Substitutions in a nanobody against a bacterial YdhG-like domain-containing protein

Target sequence: MAETSRIDAYLNRLPEDQRTALNRVRKQVRSLLPNAEETISYGMPAFKVGDRAVVWFAGWKAHCSIYPLTDRFLRSHSEALKGFQRTKGSLHFTPAVPIPDDLLAALVRERLGDLEREGPGE

Starting nanobody (VHH) sequence: EVQLLESGGGEVQPGGSLRLSCAASGFTFSDYFMSWYRQAPGKQREWVSTIDPDGNTNYAESVKGRFTISRDNAKNTLYLQMSSLRAEDTAVYYCARIDPWKEVGVDDGDDVWGQGTLVTVKP

Predicted complex (target, then binder):
Amino acid sequence: MAETSRIDAYLNRLPEDQRTALNRVRKQVRSLLPNAEETISYGMPAFKVGDRAVVWFAGWKAHCSIYPLTDRFLRSHSEALKGFQRTKGSLHFTPAVPIPDDLLAALVRERLGDLEREGPGE
Amino acid sequence: EVQLLESGGGEVQPGGSLRLSCAASGFTFSDYFMSWYRQAPGKQREWVSTIDPDGNTNYAESVKGRFTISRDNAKNTLYLQMSSLRAEDTAVYYCARIDPWKEVGVDDGDDVWGQGTLVTVKP
């Protein structure tokens, strides 16, 4: 039997605007990480390759977030990140001001590069 | 030296309430995800709740609506307010500083655990 997606269950509990915005993020991450496991980690959607989580995303009361926002990515993409609120490790966005597709792709790609430089999680 | 010290455990009747505290030192508390876990006798450790630096919270389904995680960044303290306690909530409860980013590009430390505090819900 195919297992029910836990990310679907999470997203179905969100307001419609957040659900739509995060489904768009999910689809793009899925296309970038076709071999990743979609799961729930720390109560929020995550994409894992092997035992390593690549990205997390979530809908909160006042905003959506994507993780991780590394210090390296922040320094290298500071201009593109203007206009988005941030906290340590977290990039905030809203359904009204979504993450641009190119920025999301860059975040995922650089995270993968970081994980590959560390080698397998043995 | 990073330290987490839990307190507030004890015995309580079914339906009762307890408030757990976790005093943190040795790191910039406000920057970290903080979590509660619990371990009942003979069982694997189970995630209970997480709060992020922004104060956003998530809960395991088994405790949702009954437990509330919170943090006071000025006091470097994590809390777990437990209500409507049931026999299955009996466990040692652990405070944890979690580094979900492990080994990549964020200010991190290894996961750090407290010693635990015992909560016993009487039959």
């Amino acid at each position: 039997m195919a297992e029910t997606s836990r990310i679907d269950a999470y997203l179905n509990r969100l307001p419609e605007d957040q659900r739509t915005a995060l489904n768009r993020v999910r689809k793009q991450v899925r296309s970038l990480l076709p071999n990743a496991e979609e799961t729930i980690s720390y109560g929020m959607p995550a994409f894992k390759v092997g035992d390593r989580a690549v990205v997390w995303f979530a809908g909160w009361k006042a905003h959506c977030s994507i993780y991780p926002l590394t210090d390296r990515f922040l320094r290298s993409h500071s201009e593109a990140l203007k206009g988005f609120q941030r906290t340590k490790g977290s990039l905030h966005f809203t359904p009204a001001v979504p993450i641009p597709d190119d920025l999301l792709a860059a975040l995922v790609r650089e995270r993968l590069g970081d994980l590959e430089r560390e080698g397998p999680g043995e | 030296e990073v330290q987490l010290l839990e307190s507030g455990g004890g015995e309580v009747q079914p339906g009762g309430s307890l408030r757990l505290s976790c005093a943190a030192s040795g790191f910039t508390f406000s920057d970290y995800f903080m979590s509660w876990y619990r371990q009942a006798p003979g069982k694997q450790r189970e995630w209970v709740s997480t709060i992020d630096p922004d104060g956003n919270t998530n809960y395991a389904e088994s405790v949702k609506g009954r437990f509330t995680i919170s943090r006071d960044n000025a006091k470097n303290t994590l809390y777990l307010q437990m209500s409507s306690l049931r026999a299955e909530d009996t466990a040692v409860y652990y405070c944890a500083r979690i580094d979900p980013w492990k080994e990549v590009g964020v200010d991190d430390g290894d996961d750090v655990w407290g010693q635990g505090t015992l909560v016993t819900v009487k039959p």

The site on the YdhG-like protein centers on an aromatic, largely nonpolar surface: Met44, Trp56 and Tyr67 on strands, and Tyr42 and Trp60 on loops. It also takes in the target loops at residues 68–70 and 87–90, along with Arg52 on a strand and Arg111 on a helix. Numbering is sequential along each chain and follows no antibody scheme. All structures and binding effects described here are computed, and none has been measured in the laboratory. Each round is compared with the baseline, the best design up to that point.

1. For proline 100 to isoleucine in CDR3, the predicted binding verdict is favorable. Pro100 rests against target Tyr42, whereas Ile100, in a shifted pose, lies against target Trp56 and Tyr67 and hydrogen-bonds through its backbone to target Arg111. Neighboring Trp101 trades target Pro68 for Lys88. A branched aliphatic side chain probably suits this aromatic surface better than the constrained proline ring. Ile100 enters the baseline.

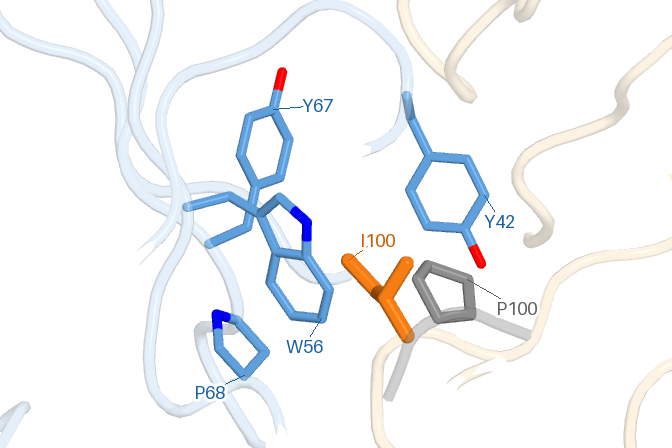
Proline 100 (gray) to isoleucine (orange), with target Tyr42, Trp56, Tyr67 and Pro68 in blue. Throughout, dashed lines are the polar contacts of just the one model drawn; the description keeps to bonds found in a majority of the models.

2. Here aspartate 52 to phenylalanine in CDR2, together with isoleucine 98 to leucine in CDR3, keeps predicted binding steady. Phe52 replaces a hydrogen bond to target Tyr67 with packing against Met44, Trp60 and Tyr67, while Leu98 stays on target Tyr42. Binder Phe33 and Thr50 lose packing, and Asp54 loses its hydrogen bond to target Thr87. Gains and losses may cancel, and neither substitution is kept.

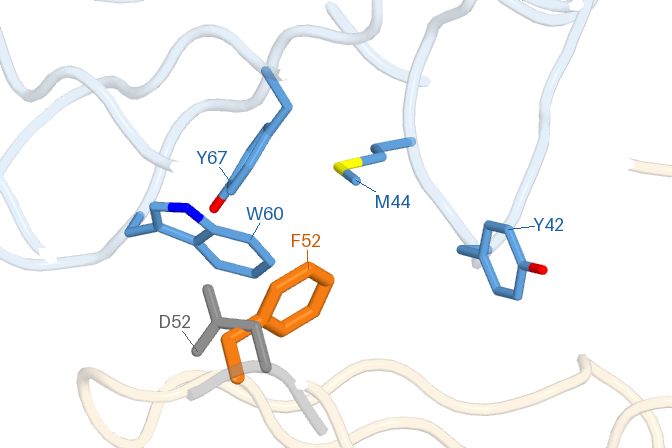
Aspartate 52 to phenylalanine, with target Tyr42, Met44, Trp60 and Tyr67.

3. Introduced together, aspartate 52 to methionine and isoleucine 100 to valine give a computed affinity that is conserved. Met52 covers the same target residues as Phe52 did, while the shorter Val100 retains only target Trp56. The pose shifts, and binder Asp31 forms a salt bridge with target Lys88, but Asp54 again loses its bond to target Thr87. The effects of the two substitutions cannot be separated, and the baseline stands.

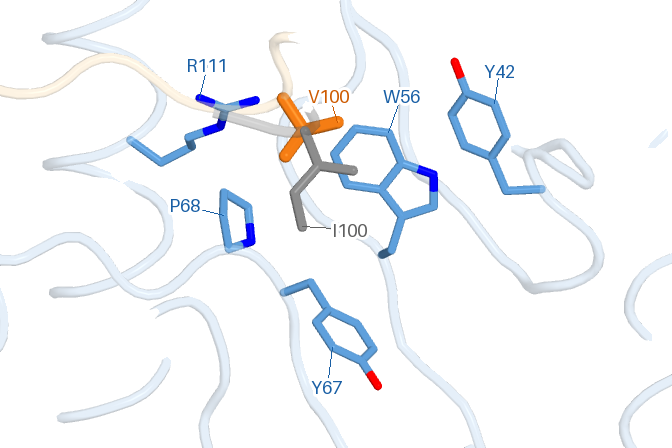
Isoleucine 100 to valine, with target Trp56, Tyr67 and Arg111.

4. With glutamate 103 to glycine in CDR3, the modelled association seems to improve greatly. Glu103 only grazes target Arg52 and Asp114, whereas Gly103 makes a main-chain hydrogen bond with the backbone of target Ala53. Binder Ile100 now reaches target Gly89, and Trp101 meets target Pro68 and bonds to the Leu69 backbone. Removing a poorly engaged acidic side chain plausibly lets the loop settle closer. Gly103 is carried forward.

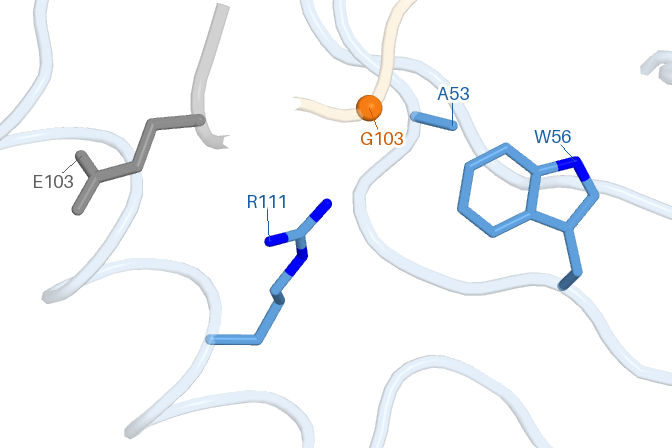
Glutamate 103 to glycine, with the old binder laid onto the new pose beside target Ala53, Trp56 and Arg111.

5. For isoleucine 98 to methionine, the predicted verdict is unfavorable. Met98 keeps the contact with target Tyr42 and adds Trp56, and binder Asp110 also engages Tyr42. These added contacts do not explain the decline, although ordering a flexible side chain may carry a cost. Ile98 stays.

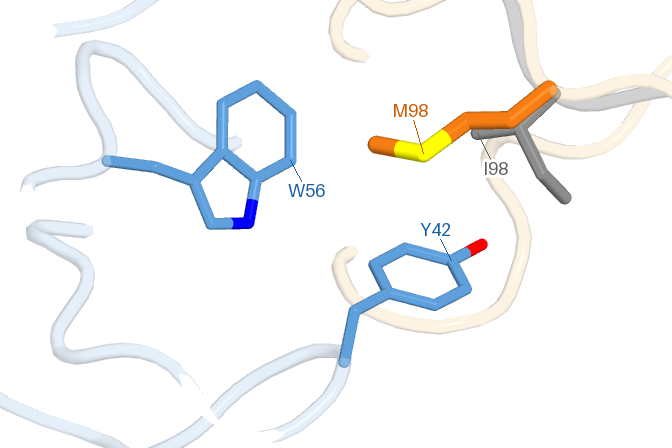
Isoleucine 98 to methionine, with target Tyr42 and Trp56.

6. Here isoleucine 100 to leucine lowers predicted binding. Leu100 keeps target Trp56, Tyr67 and Arg111 but exchanges Pro68 and Gly89 for Tyr42. Binder Trp101 also loses its hold on target Pro68 and Leu69. Moving the branch point outward appears to loosen the fit against these loops, and Ile100 is retained.

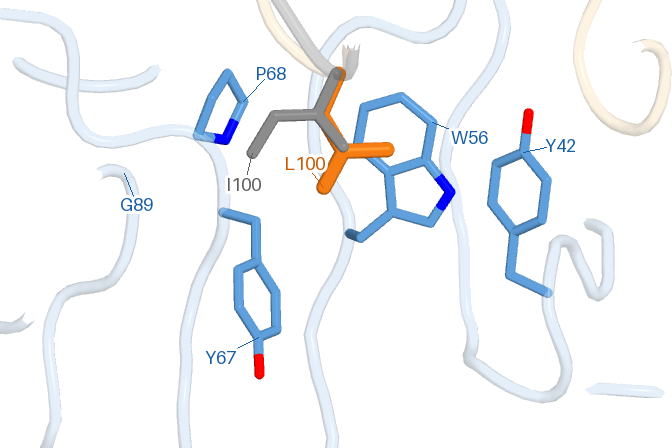
Isoleucine 100 to leucine, with target Tyr42, Trp56, Tyr67, Pro68 and Gly89.

7. Introduced into CDR3, lysine 102 to arginine leaves the expected affinity about the same. Both residues bond to target Arg52 through their own backbone, and both are positively charged, so little changes at the interface. The baseline keeps Lys102.

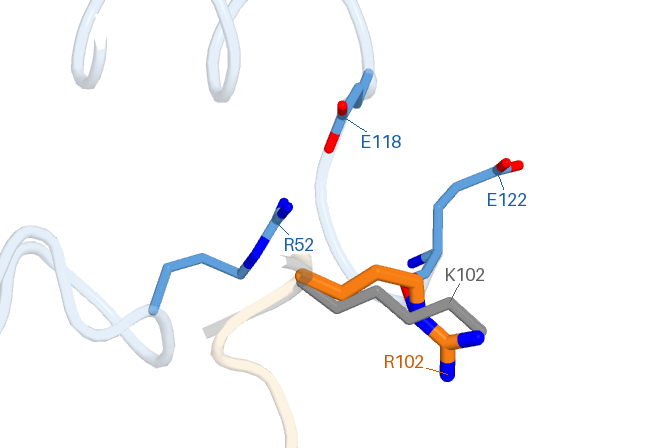
Lysine 102 to arginine, with target Arg52, Glu118 and Glu122.

8. With lysine 102 to aspartate, the modelled association seems to deteriorate. The backbone bond to target Arg52 survives, but Ile100 loses target Gly89 and Trp101 loses its bond to target Leu69. The reversed charge may sit poorly near the target's acidic C-terminal stretch and disturb the loop. The substitution is dropped.

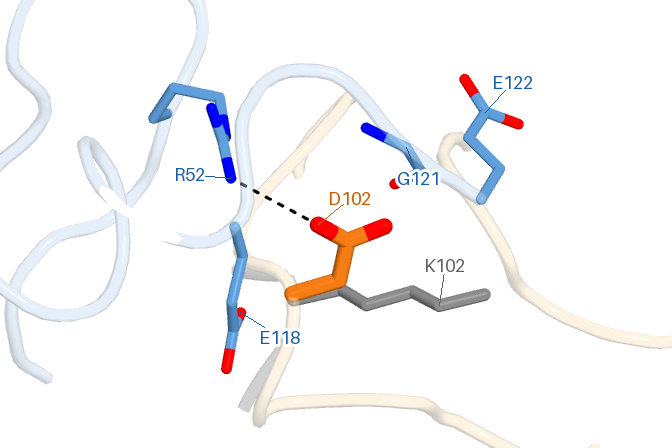
Lysine 102 to aspartate, with target Arg52, Glu118, Gly121 and Glu122.

9. For asparagine 56 to glycine in CDR2, the computed binding verdict is unfavorable. Asn56 lies against target Trp60, which glycine scarcely reaches. Binder Asn58 also loses its hydrogen bond to the backbone of target Gly43, and binder Lys64 approaches the like-charged target Arg13. The asparagine side chain seems to support this part of the interface, and it remains.

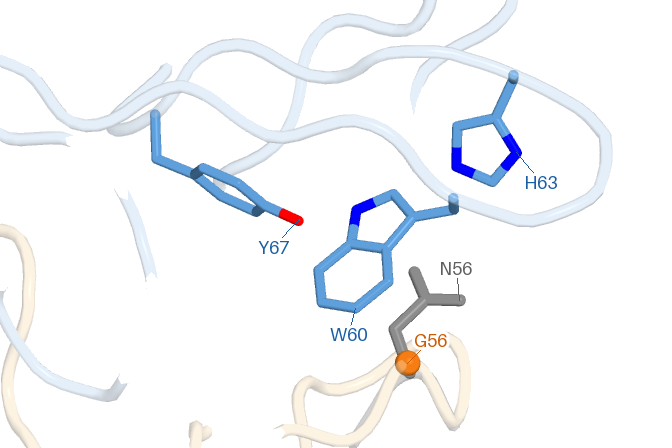
Asparagine 56 to glycine, with target Trp60, His63 and Tyr67.

10. Here isoleucine 100 to phenylalanine sharply lowers predicted binding. The ring keeps target Trp56, Tyr67 and Pro68, gaining Met44 and losing Gly89. Next to it, binder Trp101 gives up target Pro68 and its hydrogen bonds to Leu69 and Arg111. The bulkier residue probably fits only at its neighbor's expense. The baseline is unchanged.

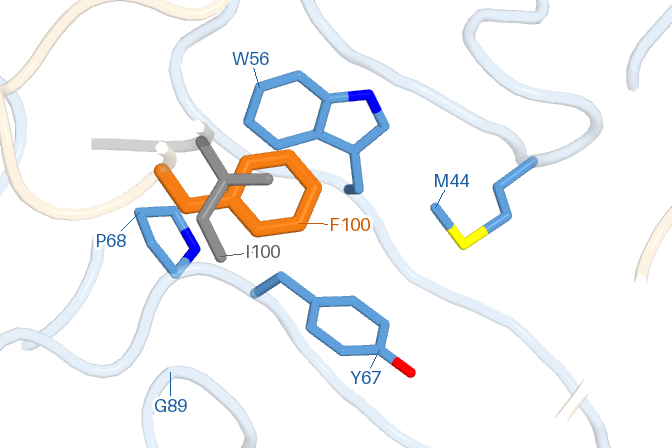
Isoleucine 100 to phenylalanine, with target Met44, Trp56, Tyr67, Pro68 and Gly89.

11. Introduced into CDR3, valine 106 to leucine gives a predicted affinity that is conserved. Val106 merely brushes target Ser41 and Tyr42, while Leu106 sits against target Ser41, Lys48, Ala53 and Trp56. The extra packing brings no evident benefit, for reasons the contacts do not reveal. Val106 stays.

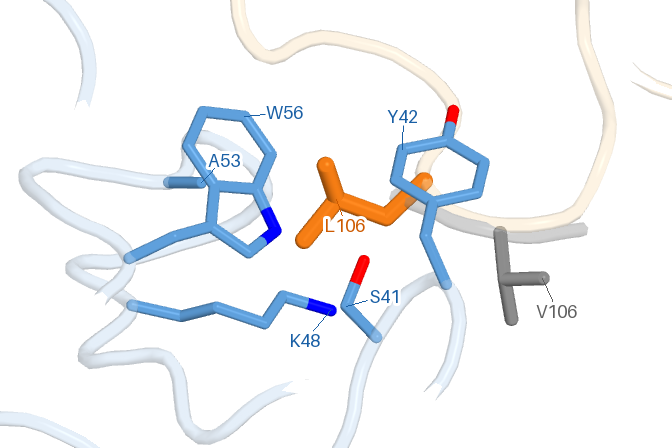
Valine 106 to leucine, with target Ser41, Tyr42, Lys48, Ala53 and Trp56.

12. With glycine 103 to aspartate, the computed association seems to weaken. Asp103 hydrogen-bonds to target Tyr42 and contacts Trp56, but the backbone bond with target Ala53 disappears, as does the bond from Trp101 to target Leu69. A carboxylate may be costly to bury among these aromatic rings. Gly103 is retained.

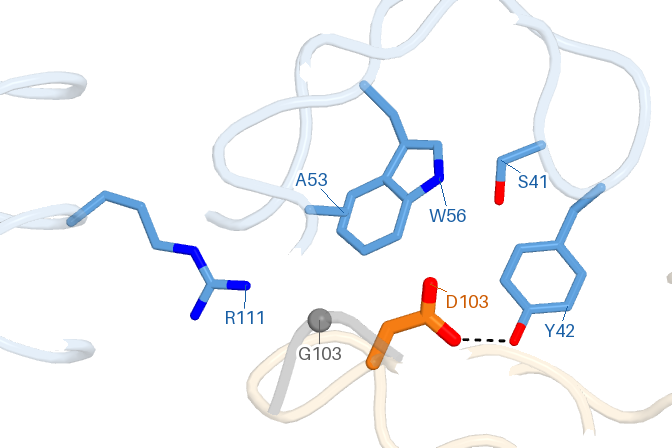
Glycine 103 to aspartate, with target Tyr42, Ala53 and Trp56.

13. For asparagine 56 to aspartate combined with lysine 102 to glutamate, the predicted verdict is strongly unfavorable. Asp56 keeps target Trp60 and adds a hydrogen bond to His63. Glu102 keeps the backbone bond to target Arg52 but brings its charge close to target Glu118. Binder Thr50, Asn58 and Ile100 all lose contacts. Repulsion at position 102 would agree with round 8, although neither substitution is isolated here. Both are dropped.

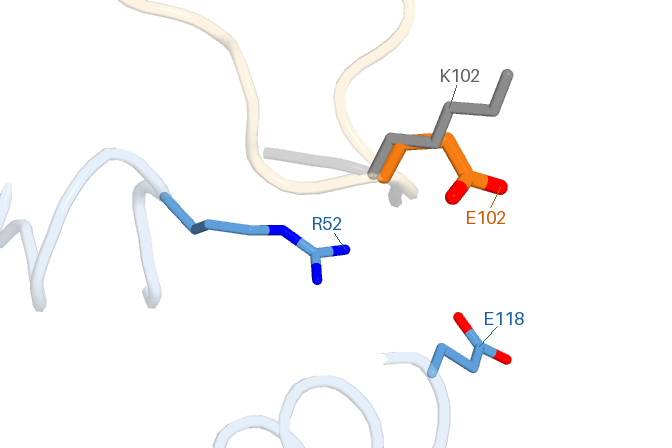
Lysine 102 to glutamate, with target Arg52 and Glu118.

14. Here phenylalanine 33 to tryptophan in CDR1, together with threonine 50 to phenylalanine in CDR2, raises predicted binding. Trp33 keeps target Met44 and Tyr67 and extends to Tyr42 and Trp56. Phe50 adds target Met44 and Trp60 to the Tyr42 contact made by threonine, and binder framework Tyr37 gains a hydrogen bond to Tyr42. The larger rings likely cover the nonpolar surface more fully. The credit belongs to the pair, and both join the baseline.

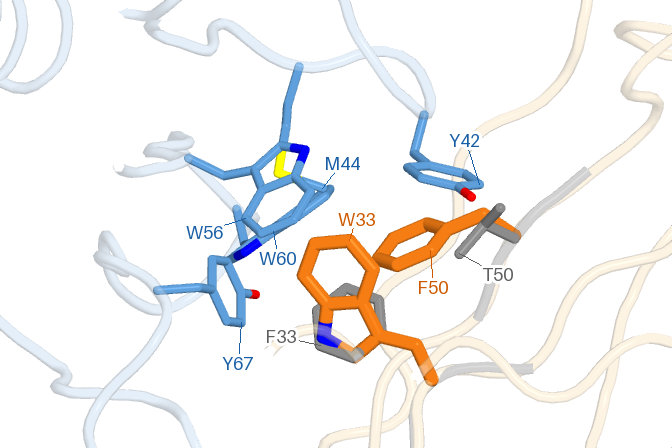
Phenylalanine 33 to tryptophan and threonine 50 to phenylalanine, with target Tyr42, Met44, Trp56, Trp60 and Tyr67.

15. Introduced into this baseline, glycine 103 to glutamine leaves the computed affinity essentially unchanged. A backbone hydrogen bond to target Arg52 replaces the one to Ala53. Since glutamine is about the size of glutamate, the poorer showing of Glu103 and Asp103 may owe more to charge than to bulk, though the backgrounds differ. Gly103 stays.

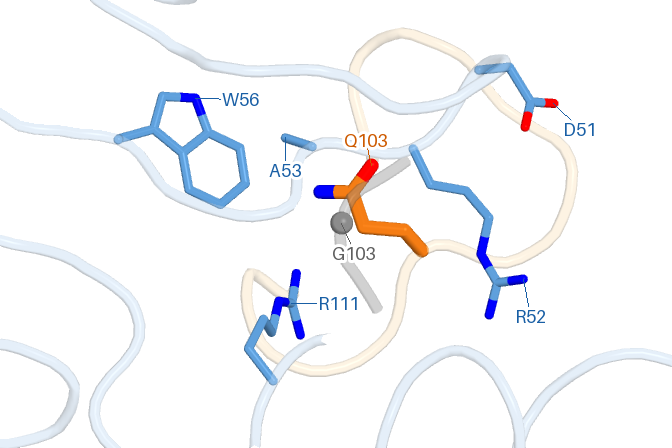
Glycine 103 to glutamine, with target Asp51, Arg52, Ala53, Trp56 and Arg111.

16. With aspartate 52 to isoleucine, the modelled association seems to deteriorate severely. Ile52 touches target Tyr67 but cannot replace the hydrogen bond to it. Binder Asp54 loses its bond to target Thr87, and Asn58 and Ile100 come away from target Trp60 and Tyr67, respectively. Phenylalanine and methionine, each tested alongside another substitution, may have compensated by reaching target Met44 and Trp60, which isoleucine does not. Asp52 is kept.

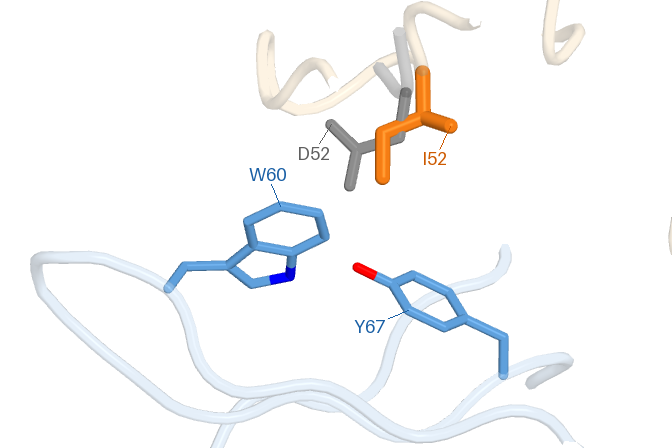
Aspartate 52 to isoleucine, with target Trp60 and Tyr67.

The best design is that of round 14, which differs from the start by Trp33, Phe50, Ile100 and Gly103. It is predicted to bind far better than the starting nanobody, and its interface is modelled with confidence.

Final nanobody sequence: EVQLLESGGGEVQPGGSLRLSCAASGFTFSDYWMSWYRQAPGKQREWVSFIDPDGNTNYAESVKGRFTISRDNAKNTLYLQMSSLRAEDTAVYYCARIDIWKGVGVDDGDDVWGQGTLVTVKP

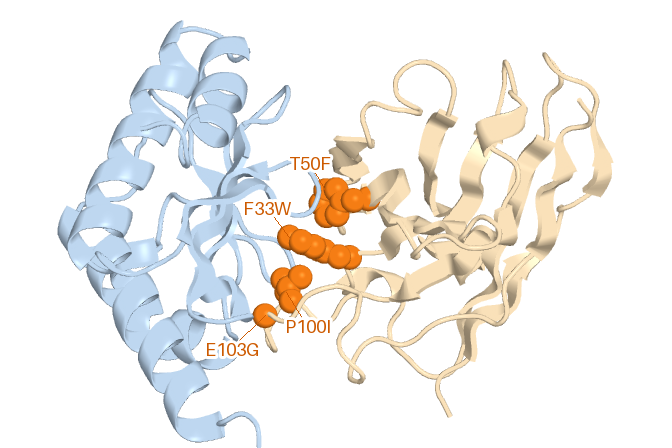
The final complex, with the target in pale blue, the binder in pale orange and the side chains that differ from the start as orange spheres.

The predictions favor a binder that covers target Tyr42, Met44, Trp56, Trp60 and Tyr67 with large aromatic residues at positions 33 and 50 and a β-branched aliphatic residue at 100. Isoleucine is the best-supported choice at 100, where proline, leucine and especially phenylalanine fare worse. Beside it, Trp101 is best left hydrogen-bonded to target Leu69 and Arg111, and position 98 prefers isoleucine to methionine.

Around this core, the favored design keeps a polar CDR2: Asp52 bonded to target Tyr67, Asp54 to target Thr87 and His92, Asn58 to the backbone of target Tyr42 and Gly43, and Asn56 resting on target Trp60. Position 102 accepts lysine or arginine, and 103 accepts glycine or glutamine. The predictions argue against acidic residues at 102 or 103, glycine at 56 and isoleucine at 52, and against counting on added packing alone, particularly when it costs neighboring hydrogen bonds.